Reading a Designed Binder Against a Bacillaceae Recombinase

The surface to be covered here is mostly helical. It has a greasy stretch, a few polar side chains beside it, and a patch rich in positive charge. It belongs to an integrase/recombinase from Bacillaceae, possibly just one domain of it, and the binder is a small protein of 69 residues. Structures and outcomes alike are computed: a model's prediction, not a laboratory measurement, decides how each candidate is judged.

Target sequence: MKNNDFQELLQNFFLKWMMGQKKVSPSTIQAYKDTFRILLKYMNEEHGVKAISISMEAIDADAIIGFLHYLENNRRNTFRTVNNRLAAIKSFMEYVSYECPEYSGTVRKIKAIPFRK
Starting binder sequence: MDEEEREFLRIAKNFLYQAIIGPASPGEEREFRELIEKVKKRGNEKLLKEVENIFDIFIRLSEDDDEDD

The two are predicted to dock like this:
């Protein structure tokens, strides 16, 4: 199973999972788009990883935890907004585990990240 | 489906990814419409439907970027 897999997984998540199988609302699609756009900007600014070449190996639990702190501290998002962003990421990771079982360990760790209270 | 048709599909999906990660430009929409015309000339109805589905999502993601005003 090969690399540049993040782009393929994300584009297929929008096409197959969200539009085809799960039939999520247009507003949910926009909210998820915003989440991943912000996440990828964060990954580029903080870790030097470009969206056009990012791999799933860059998306680990420590990176996601760092992203949540960025949302809280730098963007000053409320816990509600932070939790909505985390929920979108967990939904994508569920899709990843379904399509790429080799990432099950990473997916499990990210899904275990607690929502803010 | 031959190599050219697979390439058309790959290009359409890449347009979608670009619209997810950043605002699409008017030039990207024009290029996507040109791709659809190439796909129409192939006569593969299944491929055309698939590419048009991707285009619809691309447009919806791009329209919200324009309405940020």
């Amino acid at each position: 199973m090969k690399n540049n897999d993040f782009q393929e997984l994300l584009q297929n998540f929008f096409l197959k999972w969200m539009m085809g199988q799960k039939k999520v609302s247009p507003s949910t699609i926009q909210a998820y788009k915003d989440t991943f756009r912000i996440l990828l900007k964060y990954m580029n600014e903080e870790h030097g990883v470009k969206a056009i070449s990012i791999s799933m190996e860059a998306i680990d639990a420590d990176a996601i935890i760092g992203f949540l702190h960025y949302l809280e501290n730098n963007r000053r998002n409320t816990f509600r907004t932070v939790n909505n962003r985390l929920a979108a990421i967990k939904s994508f990771m569920e899709y990843v585990s379904y399509e790429c079982p080799e990432y099950s360990g990473t997916v499990r760790k990210i899904k275990a990240i607690p929502f803010r209270k | 489906m031959d190599e050219e048709e697979r390439e058309f599909l790959r290009i359409a999906k890449n347009f979608l990814y670009q619209a997810i990660i950043g605002p699409a430009s008017p030039g990207e929409e024009r290029e996507f419409r040109e791709l659809i015309e190439k796909v129409k000339k192939r006569g593969n109805e299944k491929l055309l439907k698939e590419v048009e589905n991707i285009f619809d999502i691309f447009i919806r993601l791009s329209e919200d970027d324009d309405e940020d005003d």

On the target, Leu10, Phe14, Leu15 and Met19 supply much of the grease, Gln7, Gln11 and Asn12 the polar groups, and Lys33, Arg37, Arg75 and Arg85 positive charge. The binder faces them with its first and third helices and its tail. Each candidate below changes the baseline, meaning the best design so far.

1. Would proline in place of Ile21, at the end of the binder's first helix, strengthen how it grips the target? No, the grip is predicted to weaken greatly, so the starting design stays the baseline. Ile21 packs against target Leu40, while the backbones of neighbouring Ala19, Ile20 and Gly22 hydrogen-bond to target Arg37. With Pro21 the packing and all those backbone bonds disappear. Proline has no backbone N-H and restricts the chain, which probably disturbs this stretch.

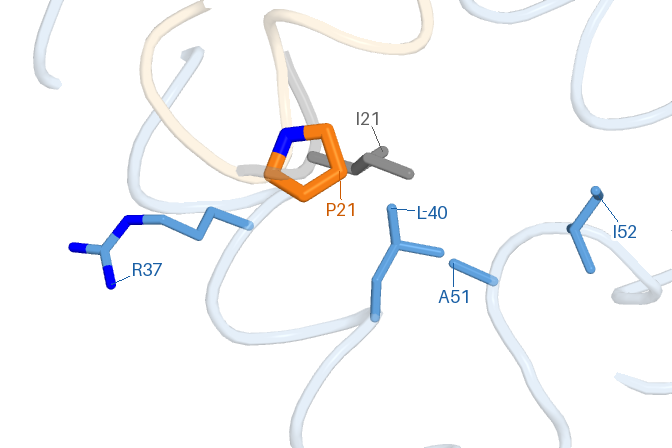
Proline in place of Ile21, old side chain gray and new one orange, with target Arg37, Leu40, Ala51 and Ile52 in blue. The close-ups each come from a single predicted structure, whose polar contacts are dashed; the text counts only contacts that most of the models share.

2. With leucine in place of Ile57, in the binder's third helix, is binding to the target tightened or loosened? Tightened, according to the prediction, and the substitution is carried forward. Ile57 rests on target Met19; Leu57 settles on Phe14 and Leu15 instead. The two side chains are equally greasy and differ only in shape, so the likely benefit is a better fit to this hydrophobic patch.

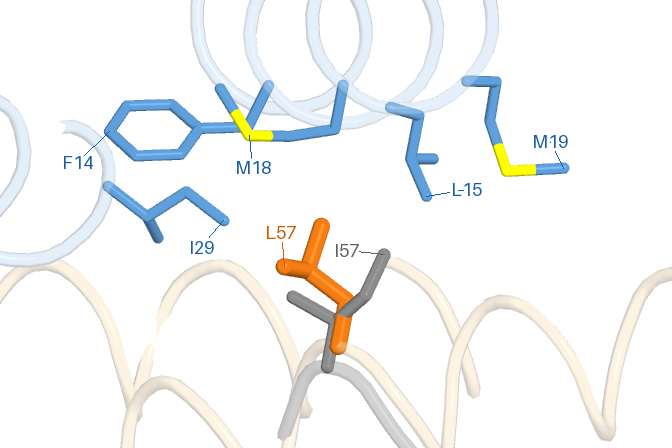
Leucine in place of Ile57, with target Phe14, Leu15, Met18, Met19 and Ile29.

3. Up, down, or flat: predicted binding after alanine in place of Ile21? Flat, so the baseline keeps its isoleucine. Ile21 now packs on target Leu40 and Ala51, and the much smaller Ala21 only grazes them and Arg37. Losing that bulk seems affordable, which suggests that the trouble with proline here lies more in the backbone than in the missing side chain.

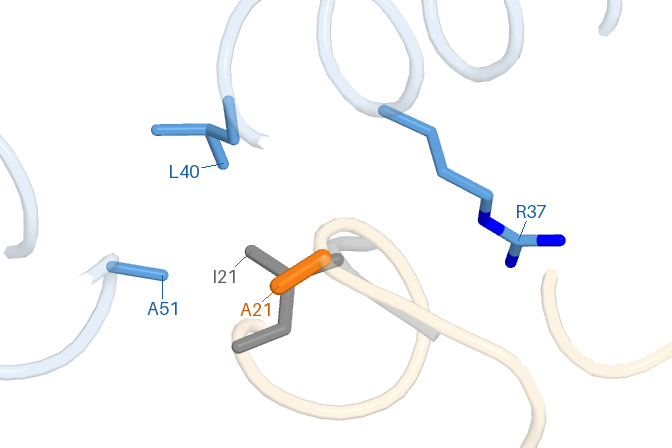
Alanine in place of Ile21, with target Arg37, Leu40 and Ala51.

4. What verdict would you give leucine in place of Asn14, in the first helix, for binding the target? Unfavourable; binding is predicted to go down, and the baseline stands. Asn14 hydrogen-bonds to target Gln7, whereas Leu14 makes only loose contact with Gln7, Gln11 and Ile52. Some packing appears nearby, but Lys13 loses its hydrogen bond to Asn12, and the backbones of Ala19 and Ile20 lose theirs to Arg37. A greasy side chain cannot replace the amide's hydrogen bond, a likely part of the cost.

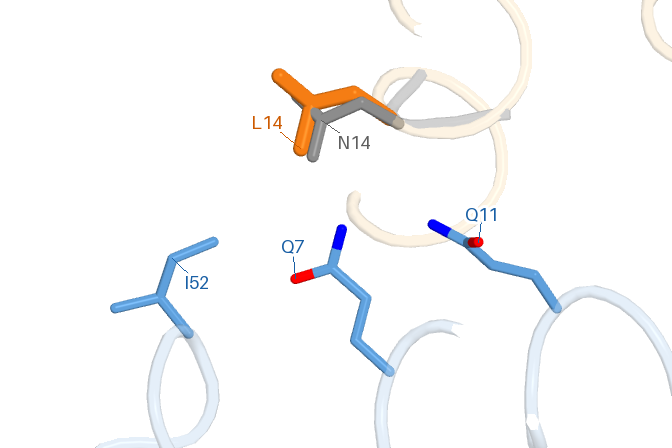
Leucine in place of Asn14, with target Gln7, Gln11 and Ile52.

5. If glutamate replaced Gly22, valine replaced Leu35 and threonine replaced Ile54, would you call the result a stronger or weaker binder? Stronger, by prediction, and all three substitutions join the baseline. Residue 22, in the loop after the first helix, trades a backbone hydrogen bond to target Arg37 for a light touch from Glu22. Residue 35, in the second helix, does not meet the target before or after. Thr54, in the third helix, still packs on Leu15 as Ile54 did. Nearby, the backbone of Ile21 now bonds to Arg37 and Pro23 packs on it. Glutamate's negative charge may suit that arginine, but the trio was made together, so no member can claim the gain.

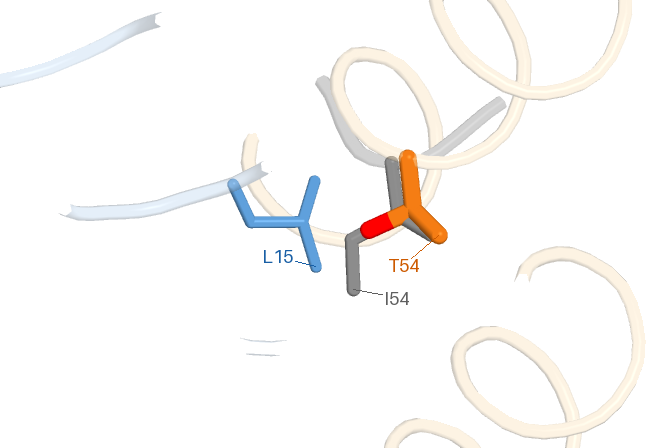
Threonine in place of Ile54, with target Leu15.

6. I'd be much obliged if you could tell me whether glutamate in place of both Lys13 and Gln18, in the first helix, improves the affinity of this binder for the target. No, affinity is predicted to drop sharply, and the baseline is unchanged. Lys13 packs on target Gln11 and Leu15 and hydrogen-bonds to Asn12, despite sitting near the like-charged Lys16. Glu13 merely brushes Gln11. Residue 18 only skims Ile52 either way. Glutamate's shorter side chain probably gives up what lysine reaches, though the pair was not separated.

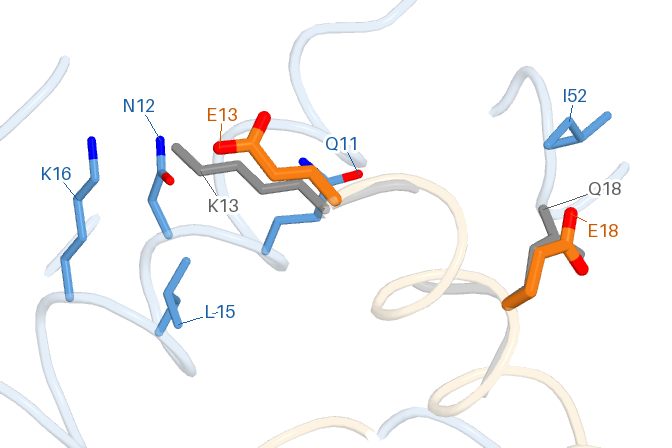
Glutamate in place of Lys13 and Gln18, with target Gln11, Asn12, Leu15, Lys16 and Ile52.

7. Would alanine in place of Glu28, in the second helix, strengthen how the binder grips the target? No, predicted binding stays roughly where it was, and Glu28 remains in the baseline. Neither side chain has a steady contact with the target. A few contacts shift elsewhere, with Ile21 packing on Leu40 again but losing its backbone bond to Arg37. A position facing away from the target plausibly has little say.

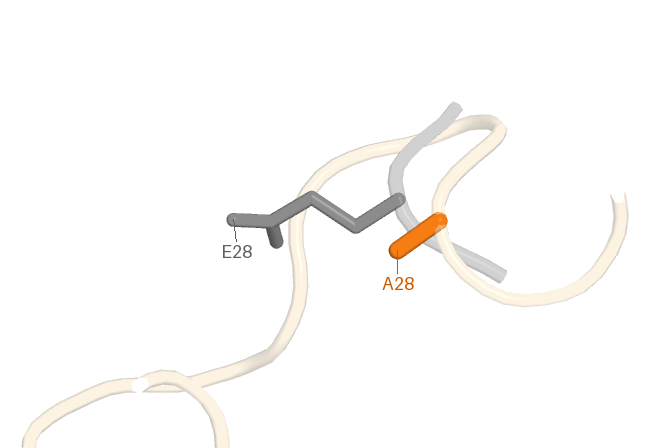
Alanine in place of Glu28, with no target residue close enough to be drawn.

8. With methionine in place of both Lys13 and Ala19, is binding to the target tightened or loosened? Loosened, and by a wide margin in the prediction; the baseline keeps both residues. Met13 still packs on target Gln11 and Leu15, but lysine's hydrogen bond to Asn12 is gone. At residue 19 the backbone bond to Arg37 survives. Methionine can supply grease but not lysine's polar end, a plausible part of the loss, though the two substitutions came together.

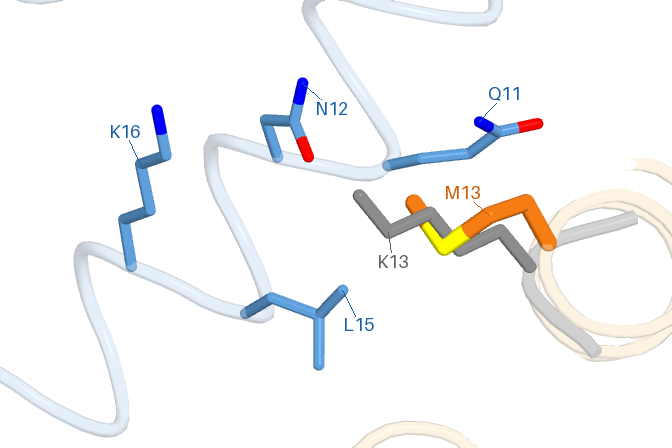
Methionine in place of Lys13, with target Gln11, Asn12, Leu15 and Lys16.

9. Up, down, or flat: binding after glutamine in place of Leu57, glutamate in place of Arg60 and alanine in place of Glu63? Far down, in the model's estimate, so the baseline holds. Leu57 packs on target Phe14, Leu15 and Met19; Gln57 keeps only Leu15. The backbone bond from residue 60 to Gln30 is lost, although Glu60 packs on Met19, and residue 63 loses its light touches. The whole binder also shifts its pose. Putting a polar side chain into a greasy patch probably hurts, but the trio cannot be untangled.

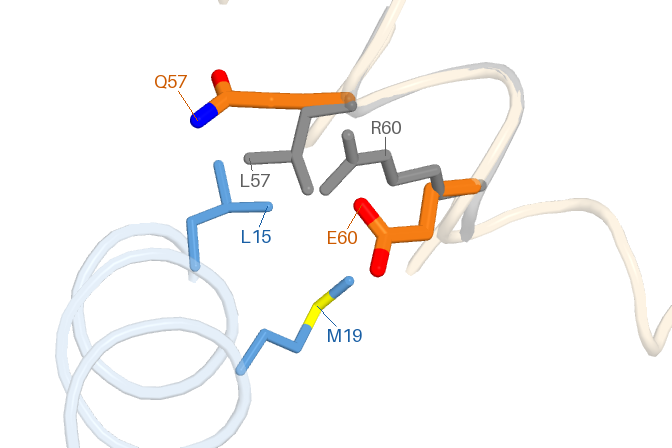
Glutamine in place of Leu57 and glutamate in place of Arg60, the old binder laid onto the new pose, with target Leu15 and Met19.

10. What verdict would you give tyrosine in place of Asn53, in the third helix, together with glutamine in place of Glu67, in the tail, for binding the target? Neutral; predicted binding is flat, and the baseline stays. Asn53 only grazes target Leu15, while the side chain of Tyr53 hydrogen-bonds to Leu15's backbone and packs on Leu15 and Met19. Residue 67 has no steady contact either way. The contacts alone do not explain why this apparent gain brings no benefit.

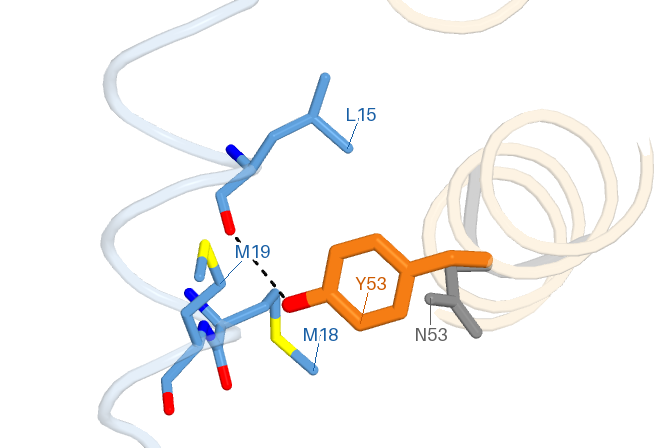
Tyrosine in place of Asn53, with target Leu15, Met18 and Met19.

11. If phenylalanine replaced Leu61, near the end of the third helix, and glutamate replaced Asp68, in the tail, would you call the result a stronger or weaker binder? Stronger, the model predicts, and both are carried forward. Leu61 packs on target Phe14 and Lys33; Phe61 keeps those, adds Ile29, and its backbone hydrogen-bonds to Arg37. Glu68 preserves the salt bridges that Asp68 makes with Arg75 and Arg85. The larger aromatic ring probably covers more of the greasy surface, but the pair shares the credit.

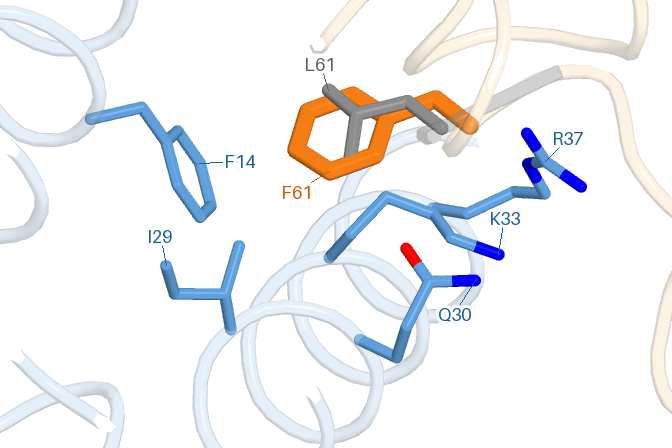
Phenylalanine in place of Leu61, with target Phe14, Ile29, Gln30, Lys33 and Arg37.

12. I'd be much obliged if you could tell me whether arginine in place of both Lys38 and Lys40, with methionine in place of Ile59, improves the affinity of this binder for the target. No, affinity is predicted to hold steady, and the baseline is kept. None of these positions, in the second and third helices, has a steady target contact before or after. The swaps also keep charge as charge and grease as grease, so a flat result is unsurprising.

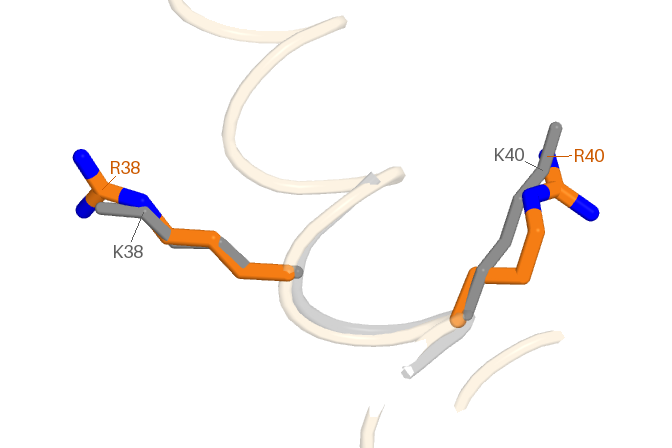
Arginine in place of Lys38 and Lys40, with no target residue close enough to be drawn.

13. Would glutamine in place of Glu63, in the loop after the third helix, strengthen how the binder grips the target? No, predicted binding stays about level, and Glu63 remains. It only skims target Gln30, and Gln63 loses even that. So slight a contact probably contributes little.

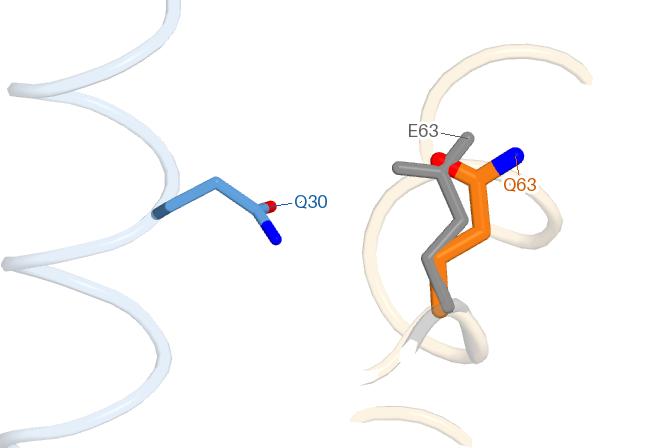
Glutamine in place of Glu63, with target Gln30.

14. With leucine in place of Thr54, is binding to the target tightened or loosened? Loosened, by the model's prediction, so the baseline keeps threonine. Both side chains pack on target Leu15, but with Leu54 in place, Lys13, Leu16 and Leu57 all lose their packing on that same residue. The bulkier side chain may crowd its neighbours away from Leu15.

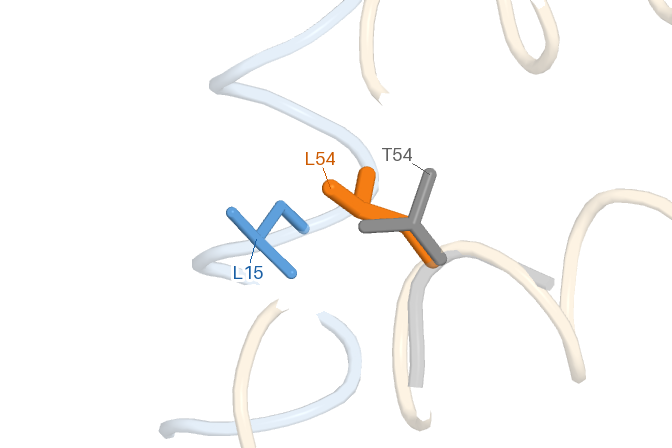
Leucine in place of Thr54, with target Leu15.

15. Up, down, or flat: binding after threonine in place of Ser25 and alanine in place of Glu68? Flat, as predicted, and neither is adopted. Residue 25, in the loop before the second helix, has no steady contact in either form. Glu68 forms salt bridges with target Arg75 and Arg85, and Ala68 has no charge with which to make them. The contacts do not show why that loss costs nothing; perhaps charge pairs out on the tail count for little.

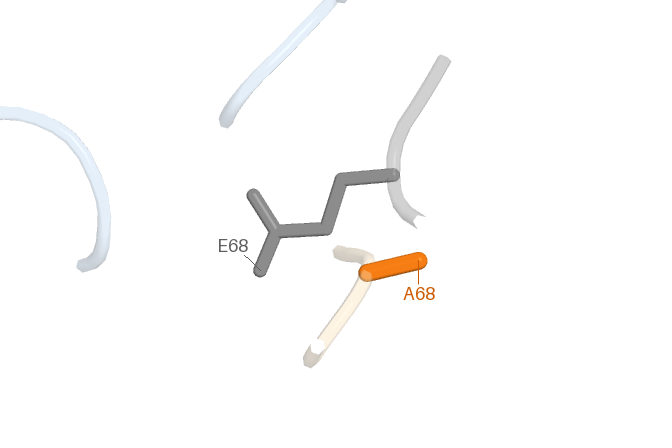
Alanine in place of Glu68, the old binder laid onto the new pose, with no target residue close enough to be drawn.

16. What verdict would you give glutamate in place of Pro26, at the start of the second helix, for binding the target? Neutral; predicted binding is flat, and the baseline keeps proline. Neither residue has a steady contact with the target, which probably explains the indifference.

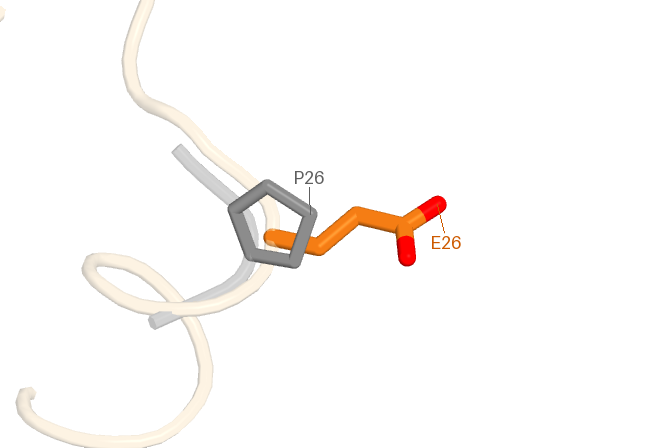
Glutamate in place of Pro26, with no target residue close enough to be drawn.

The overall best is therefore the baseline set by Phe61 and Glu68, which also carries Glu22, Val35, Thr54 and Leu57. It is predicted to bind far better than the starting design.

Final binder sequence: MDEEEREFLRIAKNFLYQAIIEPASPGEEREFREVIEKVKKRGNEKLLKEVENTFDLFIRFSEDDDEED

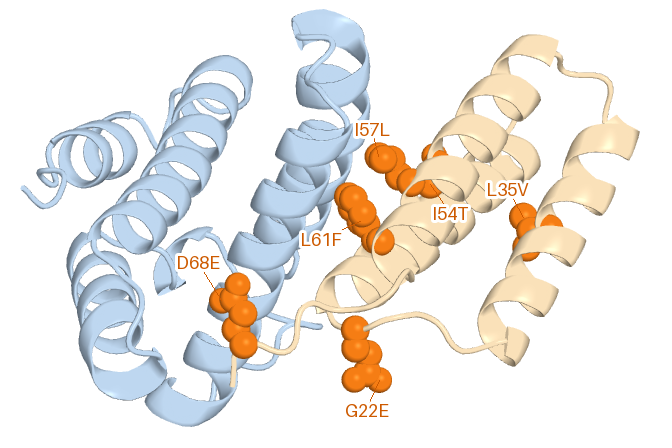
The whole final complex, target pale blue and binder pale orange, with the side chains that differ from the start shown as orange spheres.

What does this target want from a binder? The predictions favor a first helix that mixes polar and greasy side chains: Lys13 reaching Asn12, Asn14 bonding to Gln7, and Tyr17 and Ile20 lying on the hydrophobic surface, though those last two were never varied. Leucine at 14 is best avoided, as, more tentatively, are glutamate and methionine at 13, each tried only with a partner. Position 21 tolerates a smaller side chain but not proline.

On the third helix, the predictions favor leucine at 57 over isoleucine, and probably over glutamine. Phenylalanine at 61 looks promising, though it arrived with Glu68. At 54, modest threonine is preferred to leucine; its advantage over isoleucine was never isolated. Near Arg37, an acidic residue at 22 is plausible but likewise unproven. The tail's salt bridge at 68 looks dispensable, and positions that never meet the target, such as 28 and 26, offer little to gain.